The target is a KTSC domain-containing protein from Agrilactobacillus composti.

Target sequence: MIQLIELKLLSQSGNIVTYEFIVESEQRGQVQYNFESGQYRVEQQTITKYPTSYLVHLIAKLAEFSNLNQFPNSYTIAWY

Starting nanobody, numbered sequentially along the chain: QVQLQESGGGLVQPGGSLRLSCAASGSSISDLLLGWYRQPPGKQREWVATIDEDGEAAYADSVKGRFAISRDNAKNTVYLQMNDLKPEDTAVYYCNAGSRSDNSWGQGTQVTVSS

Backbone model:
Amino acid sequence: MIQLIELKLLSQSGNIVTYEFIVESEQRGQVQYNFESGQYRVEQQTITKYPTSYLVHLIAKLAEFSNLNQFPNSYTIAWY
Amino acid sequence: QVQLQESGGGLVQPGGSLRLSCAASGSSISDLLLGWYRQPPGKQREWVATIDEDGEAAYADSVKGRFAISRDNAKNTVYLQMNDLKPEDTAVYYCNAGSRSDNSWGQGTQVTVSS
């Protein structure tokens, strides 16, 4: 079974990107990610309903965007 | 509030191995997302690896197959095993501990890969 997080870029200001995320097309939240430092803040804490692996994949994907310096307007994270 | 202290950095030749440790104090790491980041000279900090409370790990493409993150909750410690080290792995390595809402950092340990 494939697990999904859908991302939508809400804003980028200074060194911070803000994404809306949707876990399994059900639970919504926002994450602010500082791409200079790797500091994050997750609001609405929707991910606490799901296994911590969702947080791992969310943060790892944002960190990958940061490593590439590319922040897509939308993205779907998928894993098994 | 968790405090993090990295250790195990040093000078190593290309192709060598090094194991970094990050000791946590002030609170348990059992529920935390743990990770390693690095900052190469003159560059911004970049993500290396993350491991969740269940041991599921993710890695940056540049280190897959060479680095392994692990956790020992009983010792309140996270590790980074670094094998087949390359000059581009030279950086200050930072331990990271994240809750489901934010993360915190250690002070860093220097790794230098040079002949």

Every structure and outcome here is a computed prediction of the interface, untested by experiment.

## Binder positions 98 and 103

We begin in CDR3, changing glycine 98 to isoleucine and asparagine 103 to tyrosine. Predicted affinity falls sharply, and the variant cannot be placed reliably. Gly98 only grazed the target's Tyr40, but Asn103 hydrogen-bonded along the target strand from Gly38 to Tyr40. Either larger residue might crowd this strand. The starting sequence remains our working design.

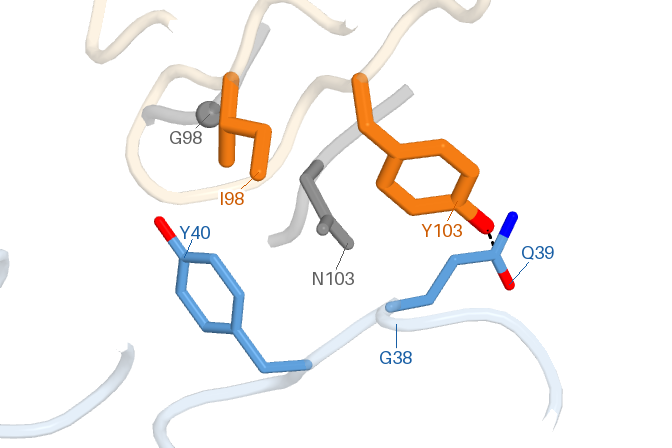
Glycine 98 to isoleucine and asparagine 103 to tyrosine beside target Gly38, Gln39 and Tyr40, with old side chains gray, new ones orange and target residues blue. Dashes in these pictures mark polar contacts in a single prediction; the text goes by what most predictions agree on, which may be fewer bonds.

## Binder positions 100 and 103

Still in CDR3, we change arginine 100 to proline and asparagine 103 to glutamine. The modelled interaction gets stronger, and we keep both. Arg100 reached the target's Ile47, Tyr50 and Thr52 with hydrogen bonds. Pro100 instead rests against target Val42 and Leu55 and takes over the backbone bond to Val42 from binder Ser101. Gln103 retains an amide and still bonds to target Gln39 and Tyr40. Proline may steady the loop, though the mutations share the credit.

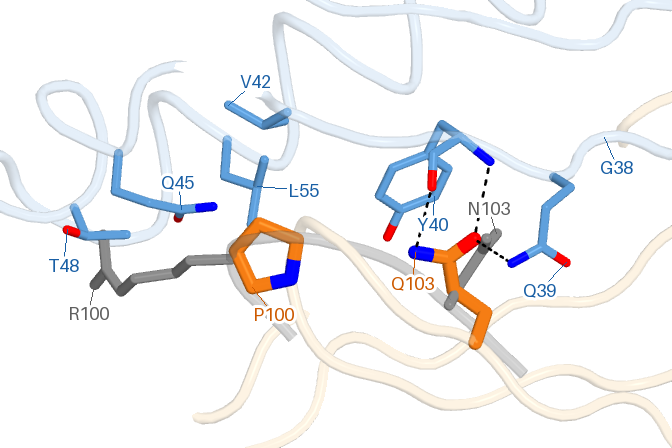
Arginine 100 to proline and asparagine 103 to glutamine, with target Gln39, Tyr40, Val42 and Leu55.

## Binder positions 33 and 101

Next come leucine 33 to arginine in CDR1 and serine 101 to histidine in CDR3. This variant comes out far behind in the prediction, with no dependable pose, and is dropped. Leu33 lay against the target's Leu55 and Ile59, while Ser101 bonded to target Arg41 through its backbone. A charge on that hydrophobic patch is a plausible cause, but histidine could also contribute.

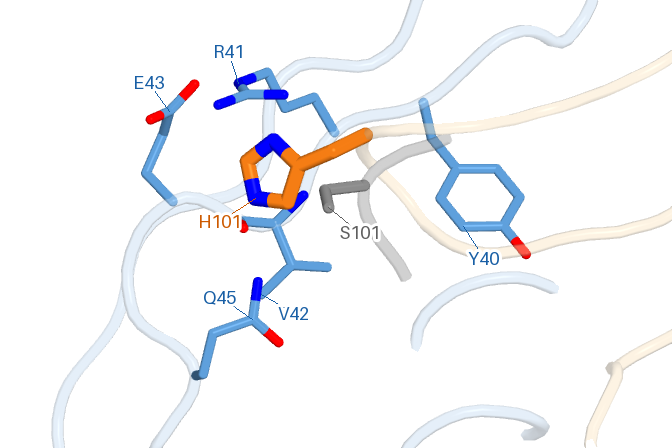
Serine 101 to histidine, laid onto the earlier design's pose, near target Tyr40, Arg41 and Val42.

## Binder position 101

Serine 101 to aspartate, alone, is predicted to be harmless. The backbone hydrogen bond to the target's Arg41 gives way to simple contact with that residue. We might hope for a salt bridge between acid and arginine, but none appears. Serine stays.

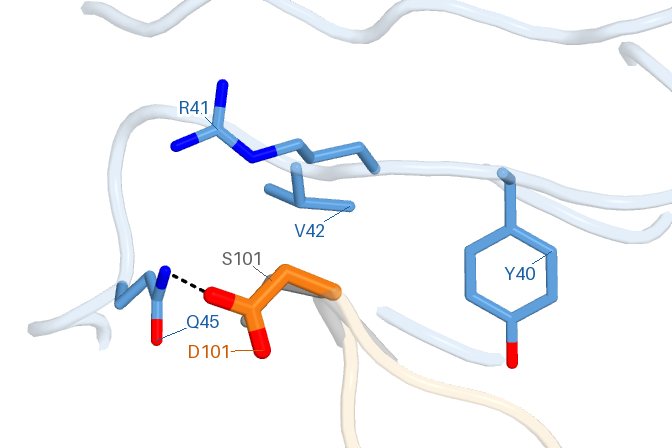
Serine 101 to aspartate beside target Arg41 and Val42.

## Binder position 103

With glutamine 103 to glutamate, the modelled interaction gets much weaker, and no trustworthy pose emerges. Gln103 hydrogen-bonded to the target's Gln39 and the backbone of Tyr40. Glutamate has almost the same shape, but it is charged and its side chain cannot donate a hydrogen bond. This suggests the site needs a neutral amide, and we retain glutamine.

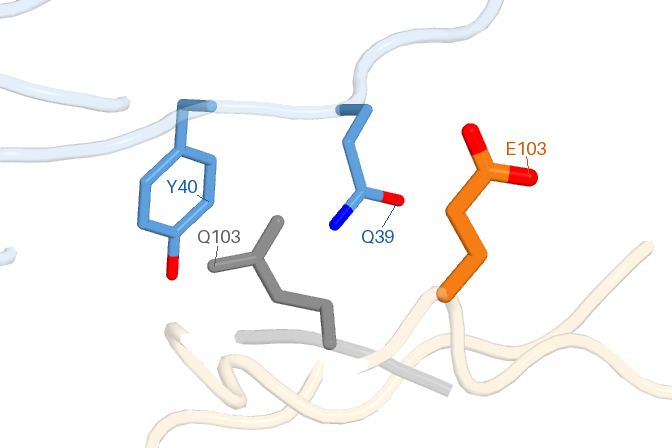
Glutamine 103 to glutamate, laid onto the earlier design's pose, with target Gln39 and Tyr40.

## Binder position 33

Changing leucine 33 to valine in CDR1 leaves predicted affinity about level. Leucine touched the target's Leu55 and Ile59, whereas valine touches Leu55 and Val56. This helix face seems to accept a smaller hydrophobic side chain, but with nothing gained we keep leucine.

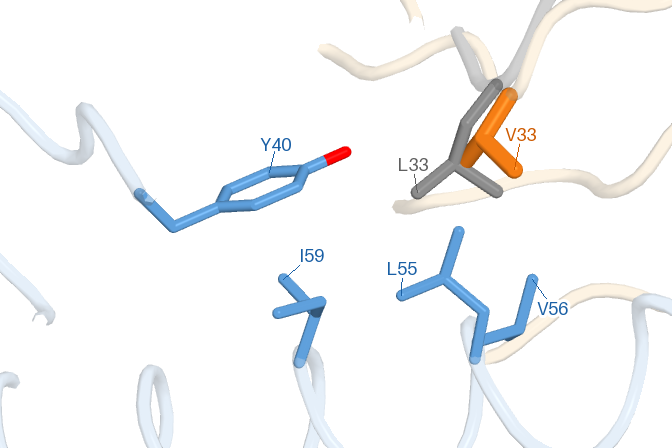
Leucine 33 to valine among target Leu55, Val56 and Ile59.

## Binder positions 52 and 103

Now we change aspartate 52 to tyrosine in CDR2 and glutamine 103 to phenylalanine in CDR3. The result is expected to be a far weaker binder, with no settled pose, and we discard it. Asp52 hydrogen-bonded to the target's Thr52 and touched Val56. Phenylalanine cannot reproduce the side-chain bonds of Gln103, which could be explanation enough, so the tyrosine's effect is unknown.

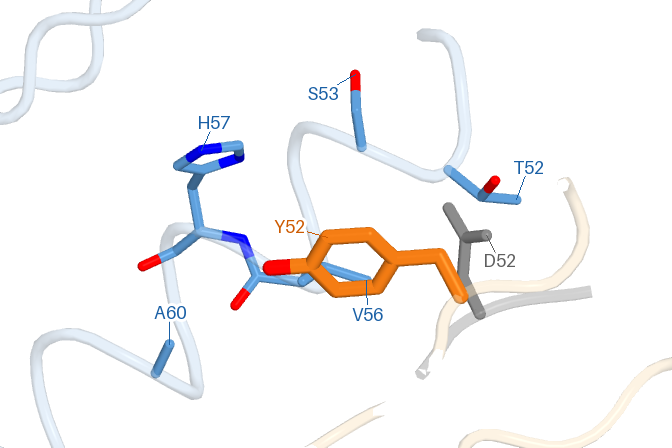
Aspartate 52 to tyrosine, laid onto the earlier design's pose, near target Thr52, Ser53 and Val56.

## Binder positions 101 and 102

Serine 101 to threonine and aspartate 102 to glutamate, both in CDR3, come out ahead in the prediction and join the working design. Thr101 leans against the target's Arg41, where serine made a backbone bond. Asp102 brushed target Gln39 and Tyr40, and Glu102 only brushes Gln39. Threonine's branched side chain may favor an extended backbone, but the contacts do not single out a cause.

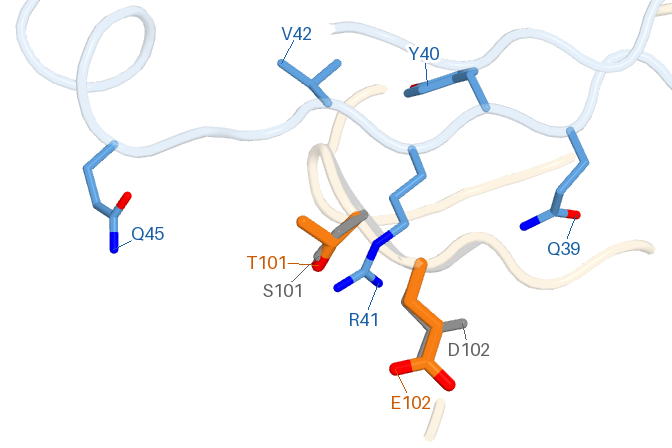
Serine 101 to threonine and aspartate 102 to glutamate, with target Gln39, Tyr40 and Arg41.

## Binder position 33

Here we take leucine 33 to arginine by itself. Predicted affinity falls steeply, and the pose again becomes uncertain. In the working design, Leu33 sits against the target's Leu55, Val56 and Ile59, none of which can compensate a buried charge. Since valine was tolerated, we infer a need for hydrophobic character, and leucine stays.

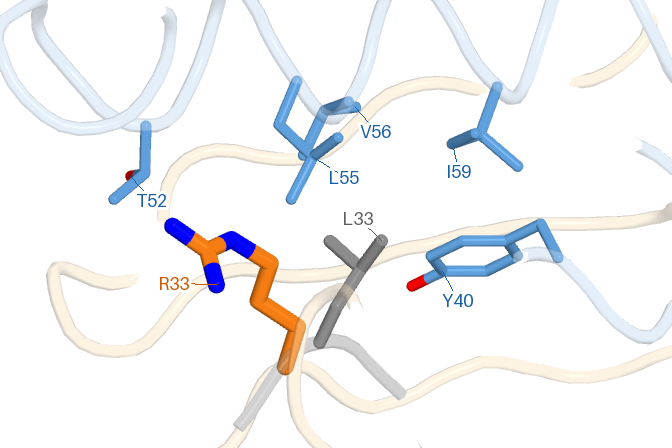
Leucine 33 to arginine facing target Leu55, Val56 and Ile59.

## Binder position 100

Proline 100 to leucine in CDR3 makes little difference to the modelled interaction. Leucine preserves the backbone bond to the target's Val42 and the contacts with Val42 and Leu55, and also reaches Gln45 and Thr48. Touching more of the target does not necessarily help, and we stay with proline.

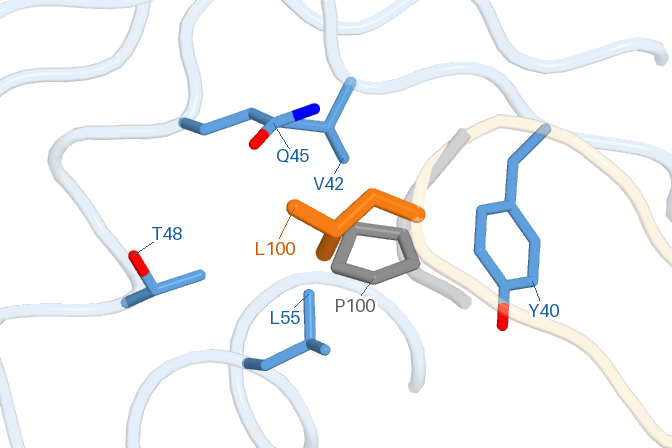
Proline 100 to leucine, with target Val42, Gln45, Thr48 and Leu55.

## Binder positions 53 and 99

We pair glutamate 53 to leucine in CDR2 with serine 99 to threonine in CDR3. Predicted affinity rises, and both are carried forward. Leu53 lies against the target's Thr52, as glutamate did, and Thr99 is as loosely associated with target Tyr40 as serine was. Removing a charge from the contact may help, but these unchanged partners do not explain the gain.

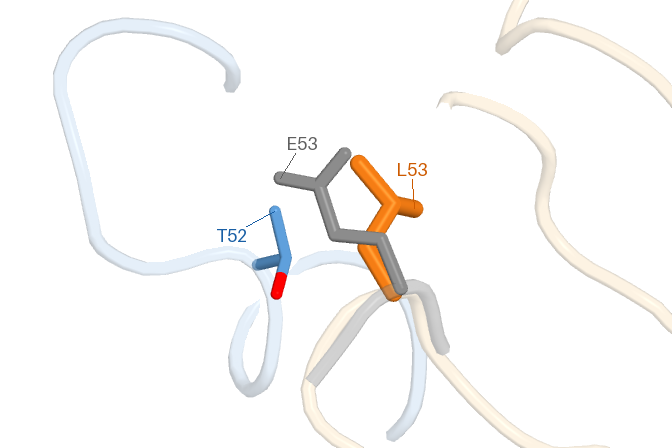
Glutamate 53 to leucine beside target Thr52.

## Binder position 34

Leucine 34 to alanine in CDR1 is predicted to be helpful, and we adopt it. Neither side chain makes lasting contact with the target, so the interface offers no direct explanation. This position usually points into the nanobody's core, and a smaller residue might let the nearby loops settle differently.

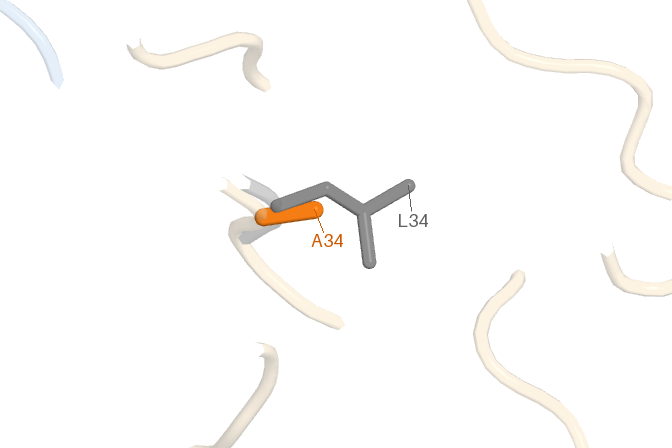
Leucine 34 to alanine, with no target residue close enough to be drawn.

## Binder positions 96 and 100

This variant changes asparagine 96 to tyrosine and proline 100 to alanine, both in CDR3. It falls far behind in the prediction and is set aside. Asn96 skimmed the target's Gly38, and tyrosine only skims Tyr40. Ala100 keeps proline's contacts with target Val42 and Leu55, while binder Leu33 loses touch with target Ile59. Suspicion falls on the bulky tyrosine, though the pair cannot prove it.

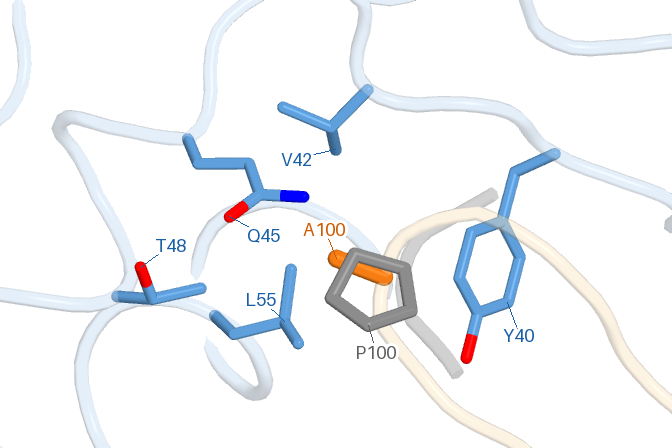
Proline 100 to alanine near target Val42 and Leu55.

## Binder position 96

On its own, asparagine 96 to arginine is predicted to be very harmful. Where asparagine made only glancing contact, arginine bonds to the backbone of the target's Gly38 and lies against Tyr40. Elsewhere, however, binder Arg45 loses target Ser37, and binder Pro100 loses target Leu55. As with tyrosine, a large residue here may disturb the surrounding fit. We keep asparagine.

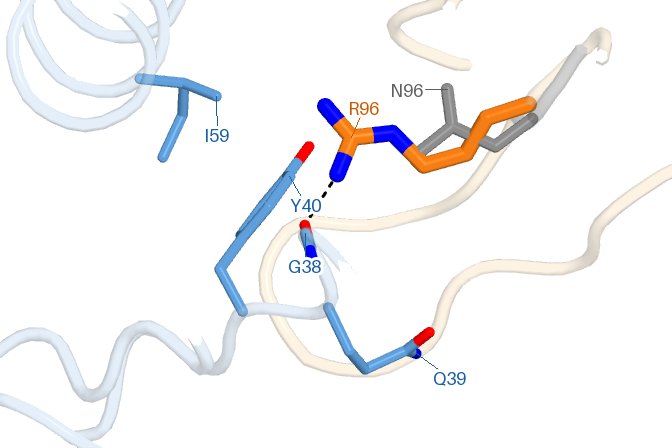
Asparagine 96 to arginine, with target Gly38, Gln39 and Tyr40.

## Binder position 50

In CDR2, threonine 50 to tyrosine makes the modelled interaction stronger and enters the working design. Threonine touched the target's Val56. The tyrosine ring reaches Tyr40 on the target's strand and Ile59 and Ala60 on its helix, plausibly filling hydrophobic space between them. Binder Tyr37 and Asp54 also gain hydrogen bonds to target Tyr33 and Thr52, respectively.

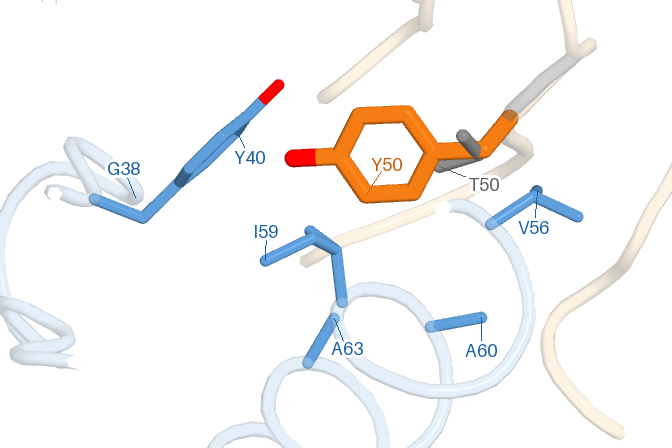
Threonine 50 to tyrosine among target Tyr40, Val56, Ile59 and Ala60.

## Binder positions 50 and 100

What about tyrosine 50 to valine in CDR2 with proline 100 to tryptophan in CDR3? We expect a much weaker binder, and keep neither. Valine gives up the ring's contacts and hardly reaches the target's Val56 and Ala60. Trp100 holds the backbone bond to target Val42 and adds contacts with Ile47, Thr48 and Leu55. Losing the tyrosine probably matters, although tryptophan's bulk may also cost something.

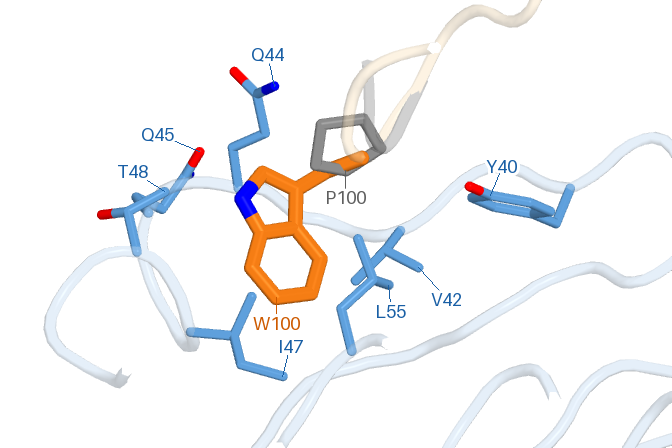
Proline 100 to tryptophan, with target Val42, Ile47, Thr48 and Leu55.

## Binder position 100

Proline 100 to alanine, now alone, leaves predicted affinity essentially unchanged, so proline remains. Alanine makes the same backbone bond to the target's Val42 and also touches Leu55. That bond appears to matter more than proline's ring. This also points to Tyr96 as the trouble in the earlier pair, although the working design has since changed.

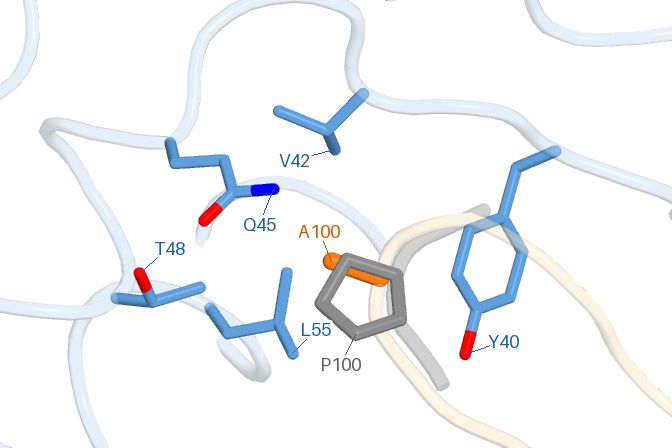
Proline 100 to alanine beside target Val42 and Leu55.

## Binder positions 33 and 50

With leucine 33 to isoleucine in CDR1 and tyrosine 50 to histidine in CDR2, the modelled interaction gets weaker, and both are dropped. Ile33 keeps the target's Leu55 and Val56 but loses Ile59. His50 keeps Ile59 but loses Tyr40 and Ala60, and binder Asp52 and Asp54 stop bonding to target Thr52. Since valine was tolerated at 33, the smaller, more polar ring at 50 is the likelier cause.

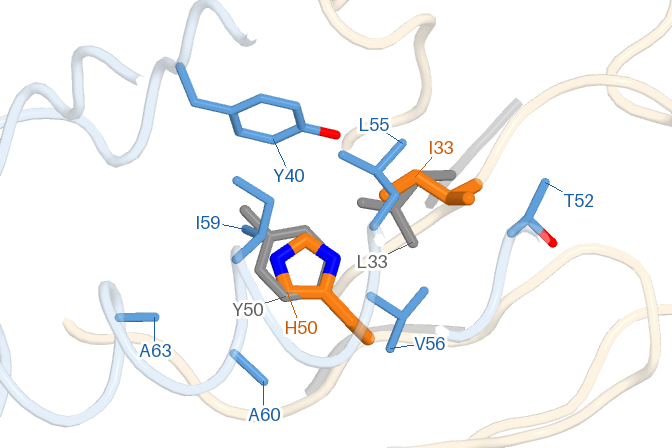
Leucine 33 to isoleucine and tyrosine 50 to histidine, with target Tyr40, Leu55, Val56, Ile59 and Ala60.

## Binder position 54

Aspartate 54 to glutamate in CDR2 is predicted to be harmless. Aspartate hydrogen-bonded to the target's Thr52, while the longer glutamate scarcely meets it. That bond seems dispensable, but the mutation offers no advantage and aspartate stays.

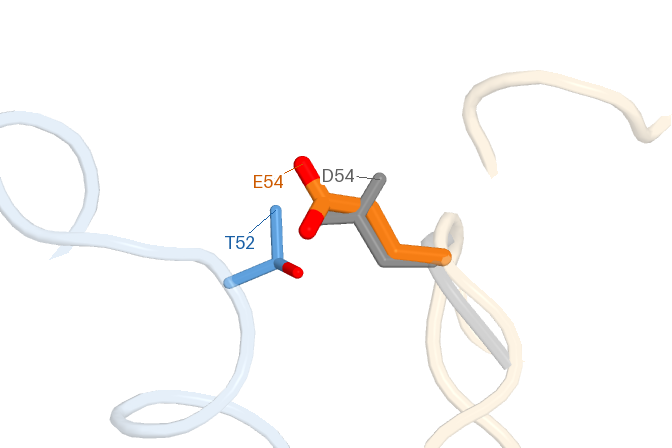
Aspartate 54 to glutamate near target Thr52.

## What this target wants

The best design overall is the one completed by threonine 50 to tyrosine. It also carries Ala34, Leu53, Thr99, Pro100, Thr101, Glu102 and Gln103, and comes out far ahead of the start in the prediction, with a confidently modelled interface.

Final sequence: QVQLQESGGGLVQPGGSLRLSCAASGSSISDLLAGWYRQPPGKQREWVAYIDLDGEAAYADSVKGRFAISRDNAKNTVYLQMNDLKPEDTAVYYCNAGTPTEQSWGQGTQVTVSS

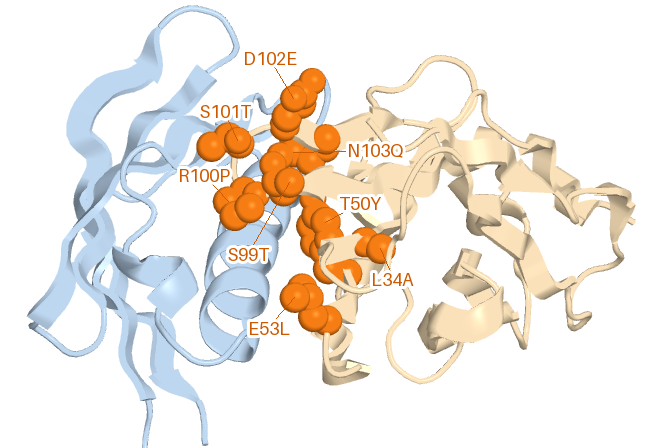
The whole final complex, with the target pale blue, the binder pale orange and side chains that differ from the start as orange spheres.

Along the target's strand, the predictions favor hydrogen bonding. Binder position 103 does best with a neutral amide facing target Gln39 and Tyr40. Position 100 bonds to target Val42 through its backbone, and proline, alanine or leucine serves equally well. The binder's Tyr37, Arg45 and Trp105 support this region around target Ser37 to Gln39, though they were never varied.

Along the target's helix, the predictions favor hydrophobic contact: leucine or valine at binder position 33 against Leu55 and its neighbors, and tyrosine at 50 spanning target Tyr40, Ile59 and Ala60. Binder Trp47, also never varied, covers target Ala60 and Ala63, while binder Asp52 and Leu53 meet target Thr52. Away from the interface, alanine is preferred to leucine at binder position 34.

The binder changes to avoid are arginine at 33, glutamate at 103 and arginine at 96. Aromatic rings at 96 or 103 and smaller replacements for Tyr50 also look unfavorable, though they were tried only in pairs. Extra contacts alone do not ensure higher predicted affinity, so the predictions favor filling the space between helix and strand while preserving the fit along both.